Substitutions in a nanobody designed against a START domain-containing protein

The target is a START domain-containing protein from Sinomicrobium oceani, possibly a single domain of it: MNVLIINSLLCILALYNTSDIHQDEWKTVREENGVKISYRWVTSPKGKKAREMKAEFILNTDIPTVIAQFRNARNLIQWSVAAETCEIYPEADNTWETYICFDFPWPLRSRDLITQNELRVSGDTTVILMNSIPQSRPKVTGNKRISSYQAIWRFTPVSKKRIRVVHMVVTYDPPEFPRVLADPIIQNKFITSVERLRQQI

Starting nanobody, numbered sequentially along the chain: EVQLVESGGGLVQAGGSLGLSCSASGLTLSTNDVGWYRQAPGKQREFVARIFSDGYTSYADTVKGRFTISRDNAKNTVYLQMNSLKPEDTAVYYCSSEKTVLGEYWGQGTLVTVSS

Here is the predicted structure of the unmutated complex.
Amino acid sequence: MNVLIINSLLCILALYNTSDIHQDEWKTVREENGVKISYRWVTSPKGKKAREMKAEFILNTDIPTVIAQFRNARNLIQWSVAAETCEIYPEADNTWETYICFDFPWPLRSRDLITQNELRVSGDTTVILMNSIPQSRPKVTGNKRISSYQAIWRFTPVSKKRIRVVHMVVTYDPPEFPRVLADPIIQNKFITSVERLRQQI
Amino acid sequence: EVQLVESGGGLVQAGGSLGLSCSASGLTLSTNDVGWYRQAPGKQREFVARIFSDGYTSYADTVKGRFTISRDNAKNTVYLQMNSLKPEDTAVYYCSSEKTVLGEYWGQGTLVTVSS
């Protein structure tokens, strides 16, 4: 979750394009420790261009166990790298809100994210849909509120105690750092978070 | 624009076989997860088979051992080979690209009728 915030700053560098808006194909940029990371360019219904990240990996667990890692604040903090505080606000059996604050050293501002989350089941696949709701809570002095964040976590059984995880995320917030500098950092943090998740399940 | 088009549906007798195809434009199927679903009259749409971008496959229990999903990357096409068909396999079969942050894509469906 926290490793994908930096991708939001692309819009400032967006060039005008003469072509019709089409989704680019996924380009795999890293495959390490059983985690495959790919990027593609996408265009929102409102015409904004952004870069979508996809991560694919296997967990040796069942779906109820992995869902608990997202719906329990202590679990989420333990595996999600750089998350400093987390609050979870239940709404219904299949919806909840999450507040996460990520600590960054000065002169960078700490960031926070508030998401509306929905659990859906389709056949054997379970999906968590996440959408930012930045105005649902007051701003916190010193934090940069992430304003645009959409994500999916998709969990599909492969066998009795193995599930395939696909995570996709896009943000339309402008990037704070050049991608050549930020991408390896985000990728490393995500891979580390997957390793922690594997250890606690 | 993304389009998914199913073909290969028709009438077949119980015990027979039928092959379905799903062709895509505007989307590369080999880098996306693709599923087959079906909807019988008066019933909810149900999962049939899935092929993941890395080549793993998954099947509903009701079709395991009878149906096979496969992909031809050069033709950007996903197939569903249906063997040992039963009357309860009668449905409209849909091809779908699995849900992404931008939504999901569905074909218009192809009808399969299995007579006893």

All structures and binding effects described here are computed, and none has been measured.

The first variant, F52M in CDR2, is predicted to be beneficial. The binder's Phe52 rests against target Thr156 and Arg164, and Met52 keeps both contacts. A flexible side chain may fit this surface more easily than a rigid ring, although the contacts themselves do not explain the gain. This variant becomes the reference.

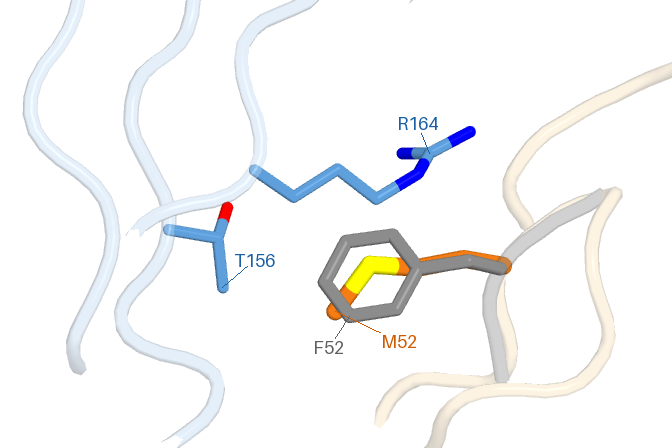
F52M is shown beside target Thr156 and Arg164, with the old side chain in gray, the new one in orange and target residues in blue. Throughout, dashed lines are the polar contacts of just the one model drawn; the text goes by what most predictions agree on, which may be fewer bonds.

Combining Y56V in CDR2 with V101P and G103N in CDR3 greatly reduces predicted binding. In the reference, binder Tyr56 lies against target Val158, and binder Val101 nestles among target Glu52, Gln150, Ala151, Ile152, Met168 and Val170. Binder Gly103 has no consistent partner. The variant cannot be placed reliably on the target. Proline might distort the loop at a closely fitted site, but no single substitution can be blamed, and the reference stands.

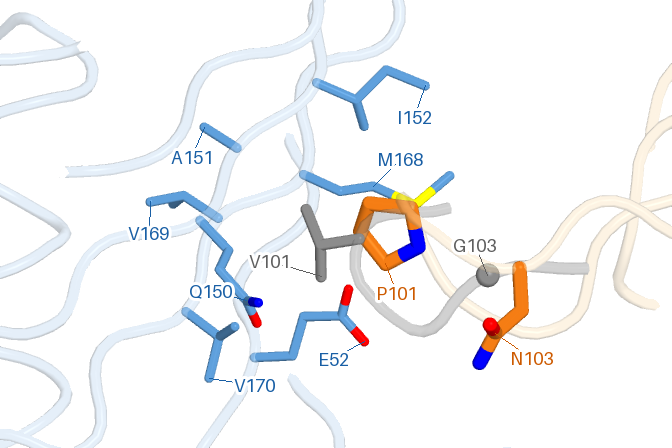
V101P and G103N are shown with target residues including Glu52, Gln150, Ile152 and Met168.

D33W in CDR1, together with E98W and K99D in CDR3, is predicted to be strongly deleterious. Binder Asp33 forms salt bridges with target Arg154 and Arg164, while binder Glu98 only grazes Arg154. Binder Lys99 lies against target Leu129, hydrogen-bonds through the backbone to Arg154 and sits near the like charge of Arg120. No dependable binding position emerges for the variant. Removing the salt bridges and adding two bulky rings could each contribute, and none of the changes is kept.

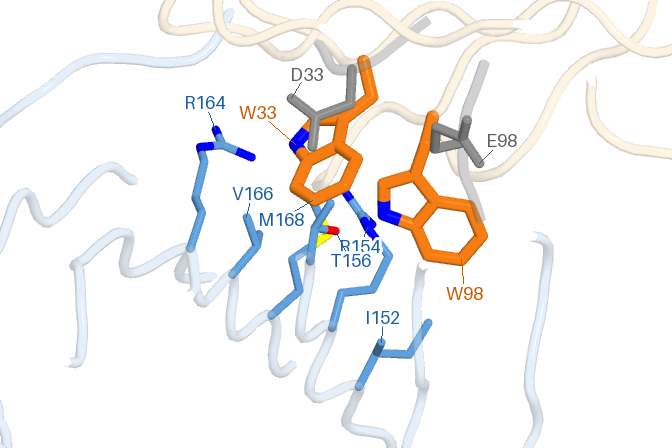
D33W and E98W are laid onto the reference pose, near target Ile152, Arg154 and Arg164.

With L102R alone, in CDR3, predicted binding is sharply reduced. The binder's Leu102 makes hydrophobic contact with target Ile21 and Val42. Arg102 still reaches Val42, but loses Ile21 and brings a positive charge close to target Arg40. A nonpolar side chain appears better suited to this greasy patch beside a basic residue, and leucine is retained.

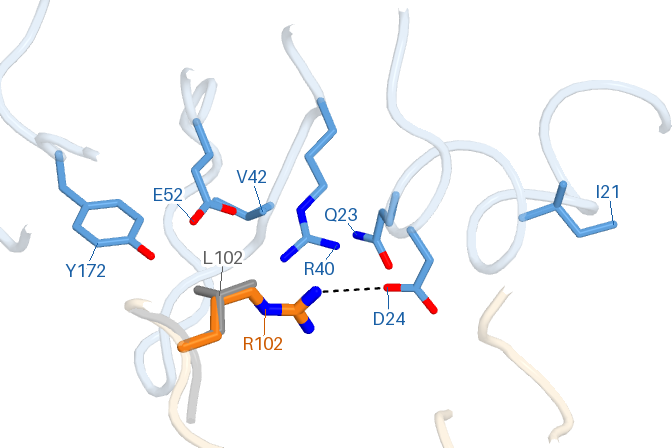
L102R is shown with target residues including Ile21, Arg40 and Val42.

The next variant carries S53G, V101R and G103R, and is predicted to be very harmful. Binder Ser53, in CDR2, hydrogen-bonds to target Glu56 and Arg164 in the reference, and glycine has no hydroxyl to do so. The arginines put long, charged side chains at the enclosed site of binder Val101 and at the previously bare position 103. The modelled complex is too uncertain to separate these effects, and the variant is dropped.

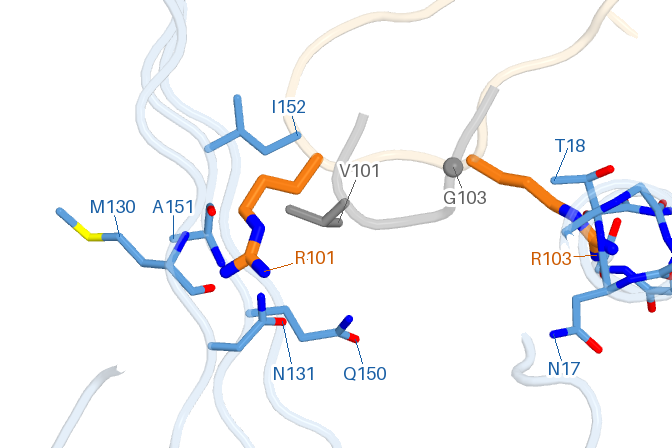
V101R and G103R are laid onto the reference pose, with target residues including Asp20, Ile21, Gln150 and Ile152.

N32L, in CDR1, is predicted to be highly deleterious. Binder Asn32 makes only faint contact with target Trp26 and Arg40, yet the leucine variant has no reliable placement. Such light contacts do not account for the loss. The small polar amide may instead support the shape of the loop, and it stays.

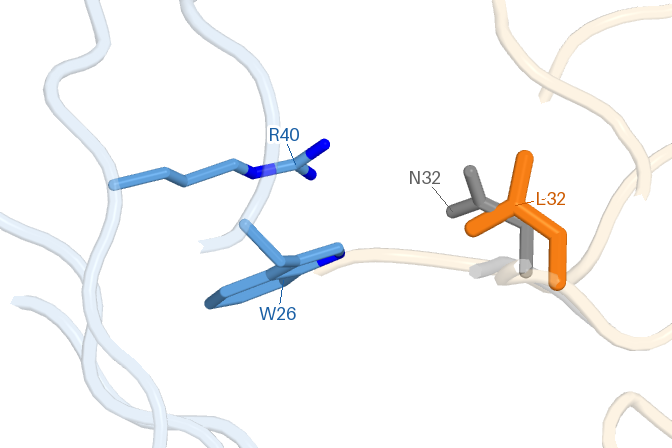
N32L is shown near target Trp26 and Arg40.

Predicted binding is reduced by E98I. Where binder Glu98 only brushes target Arg154, Ile98 lies firmly against it, but has no charge to complement it. Elsewhere, binder Thr31 moves its backbone hydrogen bond from target Lys54 to Trp26, and binder Ser53 loses its bond to target Glu56. The added nonpolar contact apparently does not make up for these changes, so the reference is unaltered.

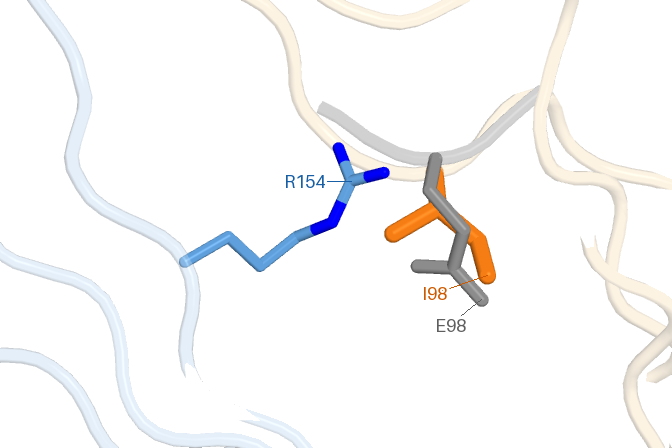
E98I is shown next to target Arg154.

S53T is predicted to be neutral. Threonine preserves the hydroxyl of binder Ser53 and its hydrogen bonds to target Glu56 and Arg164, so the extra methyl group seems to be tolerated. Binder Tyr56 gains a hydrogen bond to target Arg162 without evident benefit, and the substitution is not adopted.

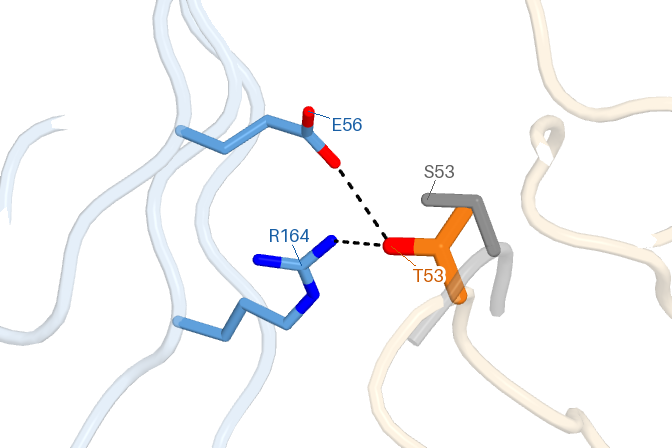
S53T is shown with target Glu56 and Arg164.

G103K causes a large reduction in predicted binding. Binder Gly103 has no steady contact to lose, but with lysine there the nanobody finds no well-defined position. The earlier variants with asparagine or arginine here fared similarly, though they carried other changes. CDR3 may need the backbone freedom or small size of glycine, which remains in place.

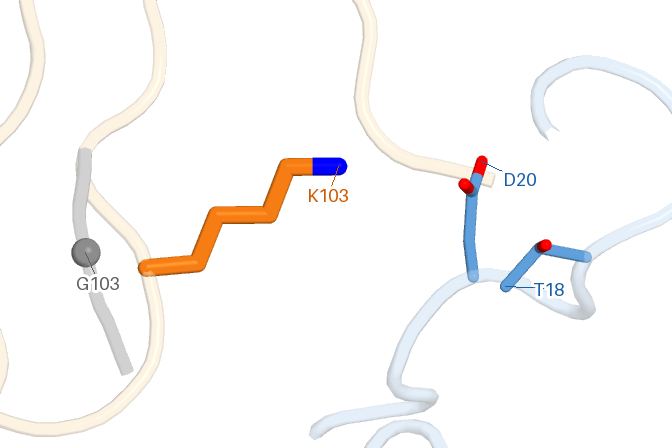
G103K is shown near target Thr18 and Asp20.

The variant N32F is predicted to be severely harmful. Phe32 leans on target Gln23, replacing the light contacts of binder Asn32 with target Trp26 and Arg40, and the nanobody shifts. Binder Glu1 and Thr31 find new hydrogen bonds, but binder Asp33 and Met52 both lose target Arg164. Together with N32L, this suggests that larger hydrophobic residues suit the position poorly, and the reference is kept.

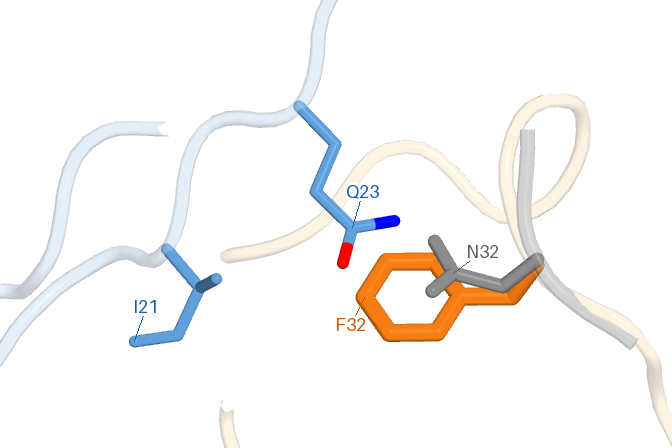
N32F is shown near target Ile21 and Gln23, with the old binder laid onto the new pose.

Together, S58T, K99Y and L102R are predicted to be deleterious. In CDR2, Thr58 loses the hydrogen bond that binder Ser58 makes to target Asp124. Tyr99 replaces the like-charge pairing of binder Lys99 and target Arg120 with a hydrogen bond, and lies against target Arg120, Val127 and Leu129. Binder Arg102 gives up the leucine's hydrophobic contacts and only skims target Gln23 and Arg40. The loss is milder than with L102R alone, perhaps because the tyrosine compensates in part, but the set is not carried forward.

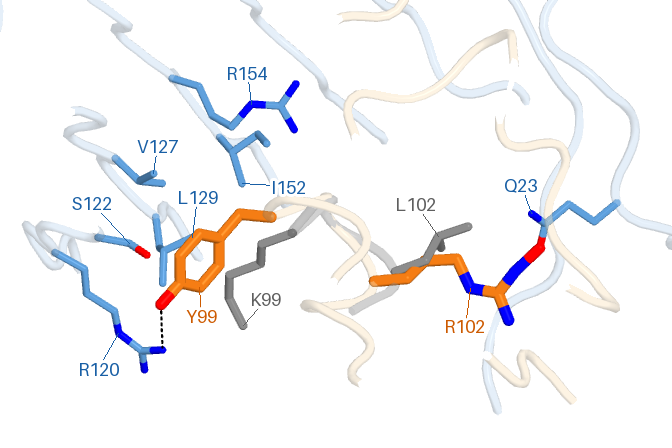
K99Y and L102R are shown with target residues including Gln23, Arg120, Val127 and Leu129.

When S53T, E98I and K99Y are combined, predicted binding is improved. The nanobody shifts, and binder Tyr99 settles against target Val127, ending the repulsion between lysine and target Arg120. Binder Ile98 has no stable contact, and binder Thr53 merely grazes target Lys54 in place of the serine's hydrogen bonds. Binder Val2 now meets target Ile21, and binder Thr31 hydrogen-bonds to target Arg40. Salt bridges are lost from binder Asp33 to target Arg164 and from binder Arg50 to target Asp124. Since neither S53T nor E98I helps alone, the tyrosine is a plausible contributor, but it is never tested singly and the gain belongs to the combination. This variant becomes the reference.

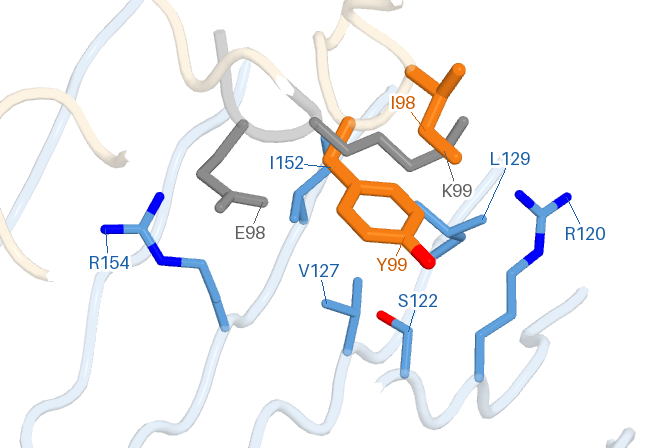
K99Y and E98I are shown with target residues including Arg120, Val127, Leu129 and Arg154.

T53S, which restores the original serine, is predicted to be helpful. Binder Thr53 hardly reaches target Lys54, and Ser53 has no regular partner at all. Neighbouring binder Asp54 gains a salt bridge to target Arg154, while binder Met52 loses target Thr156 and binder Thr31 loses its backbone bond to target Arg40. The benefit is probably indirect, with the smaller residue letting CDR2 settle differently in the shifted pose. The reference now carries F52M, E98I and K99Y.

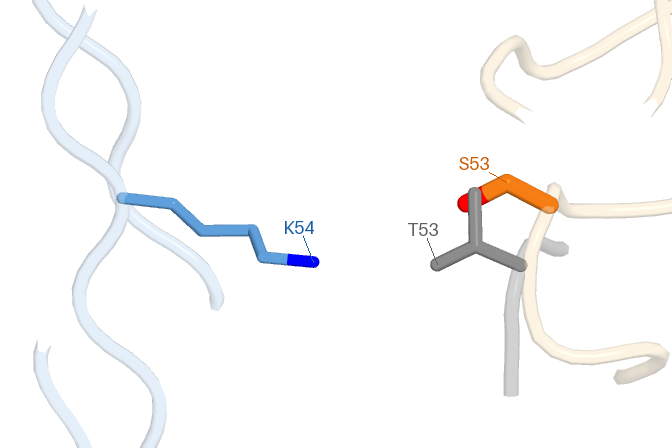
T53S is shown near target Lys54.

A variant with T28H and T31W in CDR1 and V101H in CDR3 has greatly reduced predicted binding. Binder Thr28 is marginal, just reaching target Gln23, but binder Thr31 hydrogen-bonds to target Arg40 and binder Val101 still fills its site around target Ile152 and Met168. With rings at all three positions, no trustworthy complex is obtained. Crowding is a possible cause, though its source cannot be singled out, and the variant is discarded.

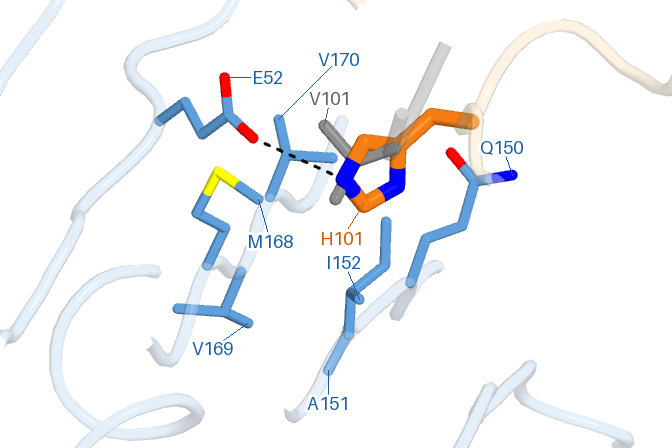
V101H is shown among target residues including Glu52, Gln150, Ile152 and Met168.

D33V is predicted to be strongly harmful. Binder Asp33 forms a salt bridge with target Arg154, which valine cannot supply, and the variant lacks a reliable placement. This agrees with the earlier variant containing D33W and suggests that the charge pair anchors the interface. Aspartate is retained.

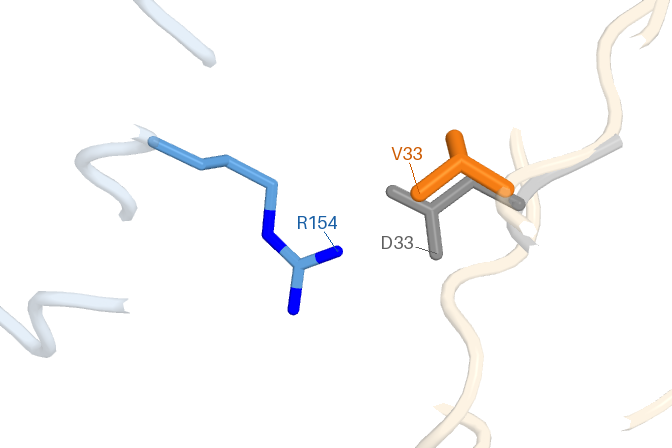
D33V is laid onto the reference pose beside target Arg154.

Predicted binding is much reduced with Y99R. Binder Tyr99 hydrogen-bonds to target Ser122 and lies against target Val127. Arg99 instead behaves like the original lysine, touching target Leu129, bonding through the backbone to target Arg154 and approaching the like charge of target Arg120. The nanobody shifts, and binder Thr31 loses its bond to target Arg40, although binder Arg50 regains its salt bridge to target Asp124. A neutral aromatic side chain seems to suit this site better than a cation, so tyrosine stays.

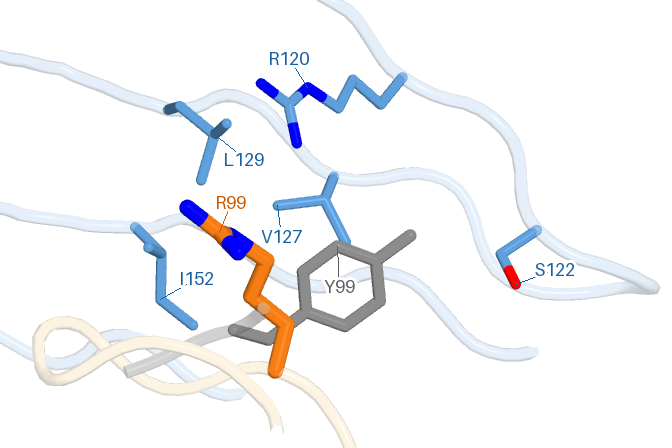
Y99R is shown with target residues including Arg120, Ser122, Val127 and Leu129.

G26L, in CDR1, leaves predicted binding essentially unchanged. Binder Gly26 makes only glancing contact with target Ile21, whereas Leu26 rests against target Asp20, and binder Val101 loses its contact with target Ala151. A leucine beside an acidic loop residue probably has little to gain, and the substitution is not kept.

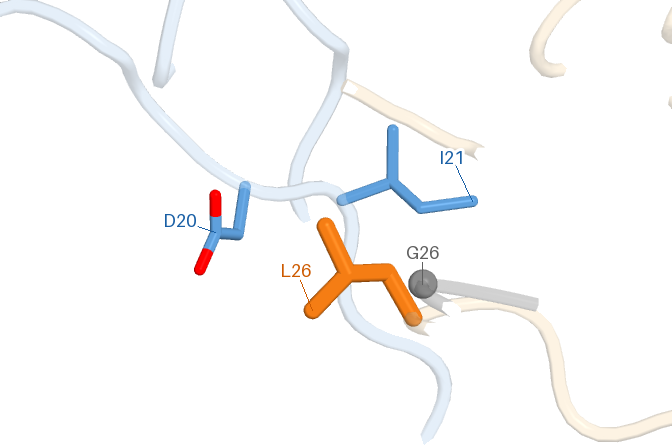
G26L is shown near target Asp20 and Ile21.

The best design overall is the reference obtained with T53S, which differs from the start by F52M, E98I and K99Y. Its predicted binding is greatly improved over the start, and its interface is modelled with confidence.

Final nanobody: EVQLVESGGGLVQAGGSLGLSCSASGLTLSTNDVGWYRQAPGKQREFVARIMSDGYTSYADTVKGRFTISRDNAKNTVYLQMNSLKPEDTAVYYCSSIYTVLGEYWGQGTLVTVSS

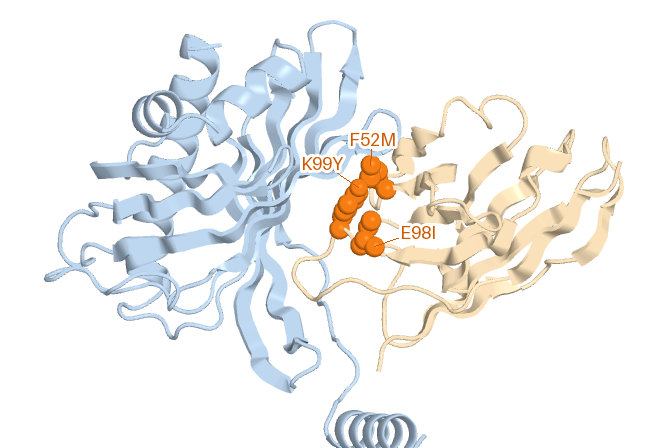
The final complex shows the target in pale blue and the binder in pale orange, with side chains that differ from the start as orange spheres.

Against this target, the predictions favor acidic binder residues facing its arginines: Asp33 pairs with target Arg154, Asp54 with Arg154 and Arg164, and Glu104 with Arg120. They also favor nonpolar side chains at the tip of CDR3. Binder Val101 occupies the site around target Ile152, Met168 and Val170, although it is only ever changed alongside other residues, and binder Leu102 covers target Ile21 and Val42. At binder position 99, tyrosine suits target Ser122 and Val127, while Ile98 is supported only in its company. Binder Met52 is preferred to phenylalanine and ends up against target Thr125 and Arg154. Hydrogen bonds complete the interface, from binder Thr31 to target Arg40, Asn32 to target Gln23, Arg50 to target Ser122, and Tyr56 and Ser58 to target Asp124.

The predictions also favor keeping serine at binder position 53 and glycine at 103. They argue against positive charge at 99 or 102, where target arginines lie close, against larger hydrophobic residues at 32, and against removing the negative charge at 33.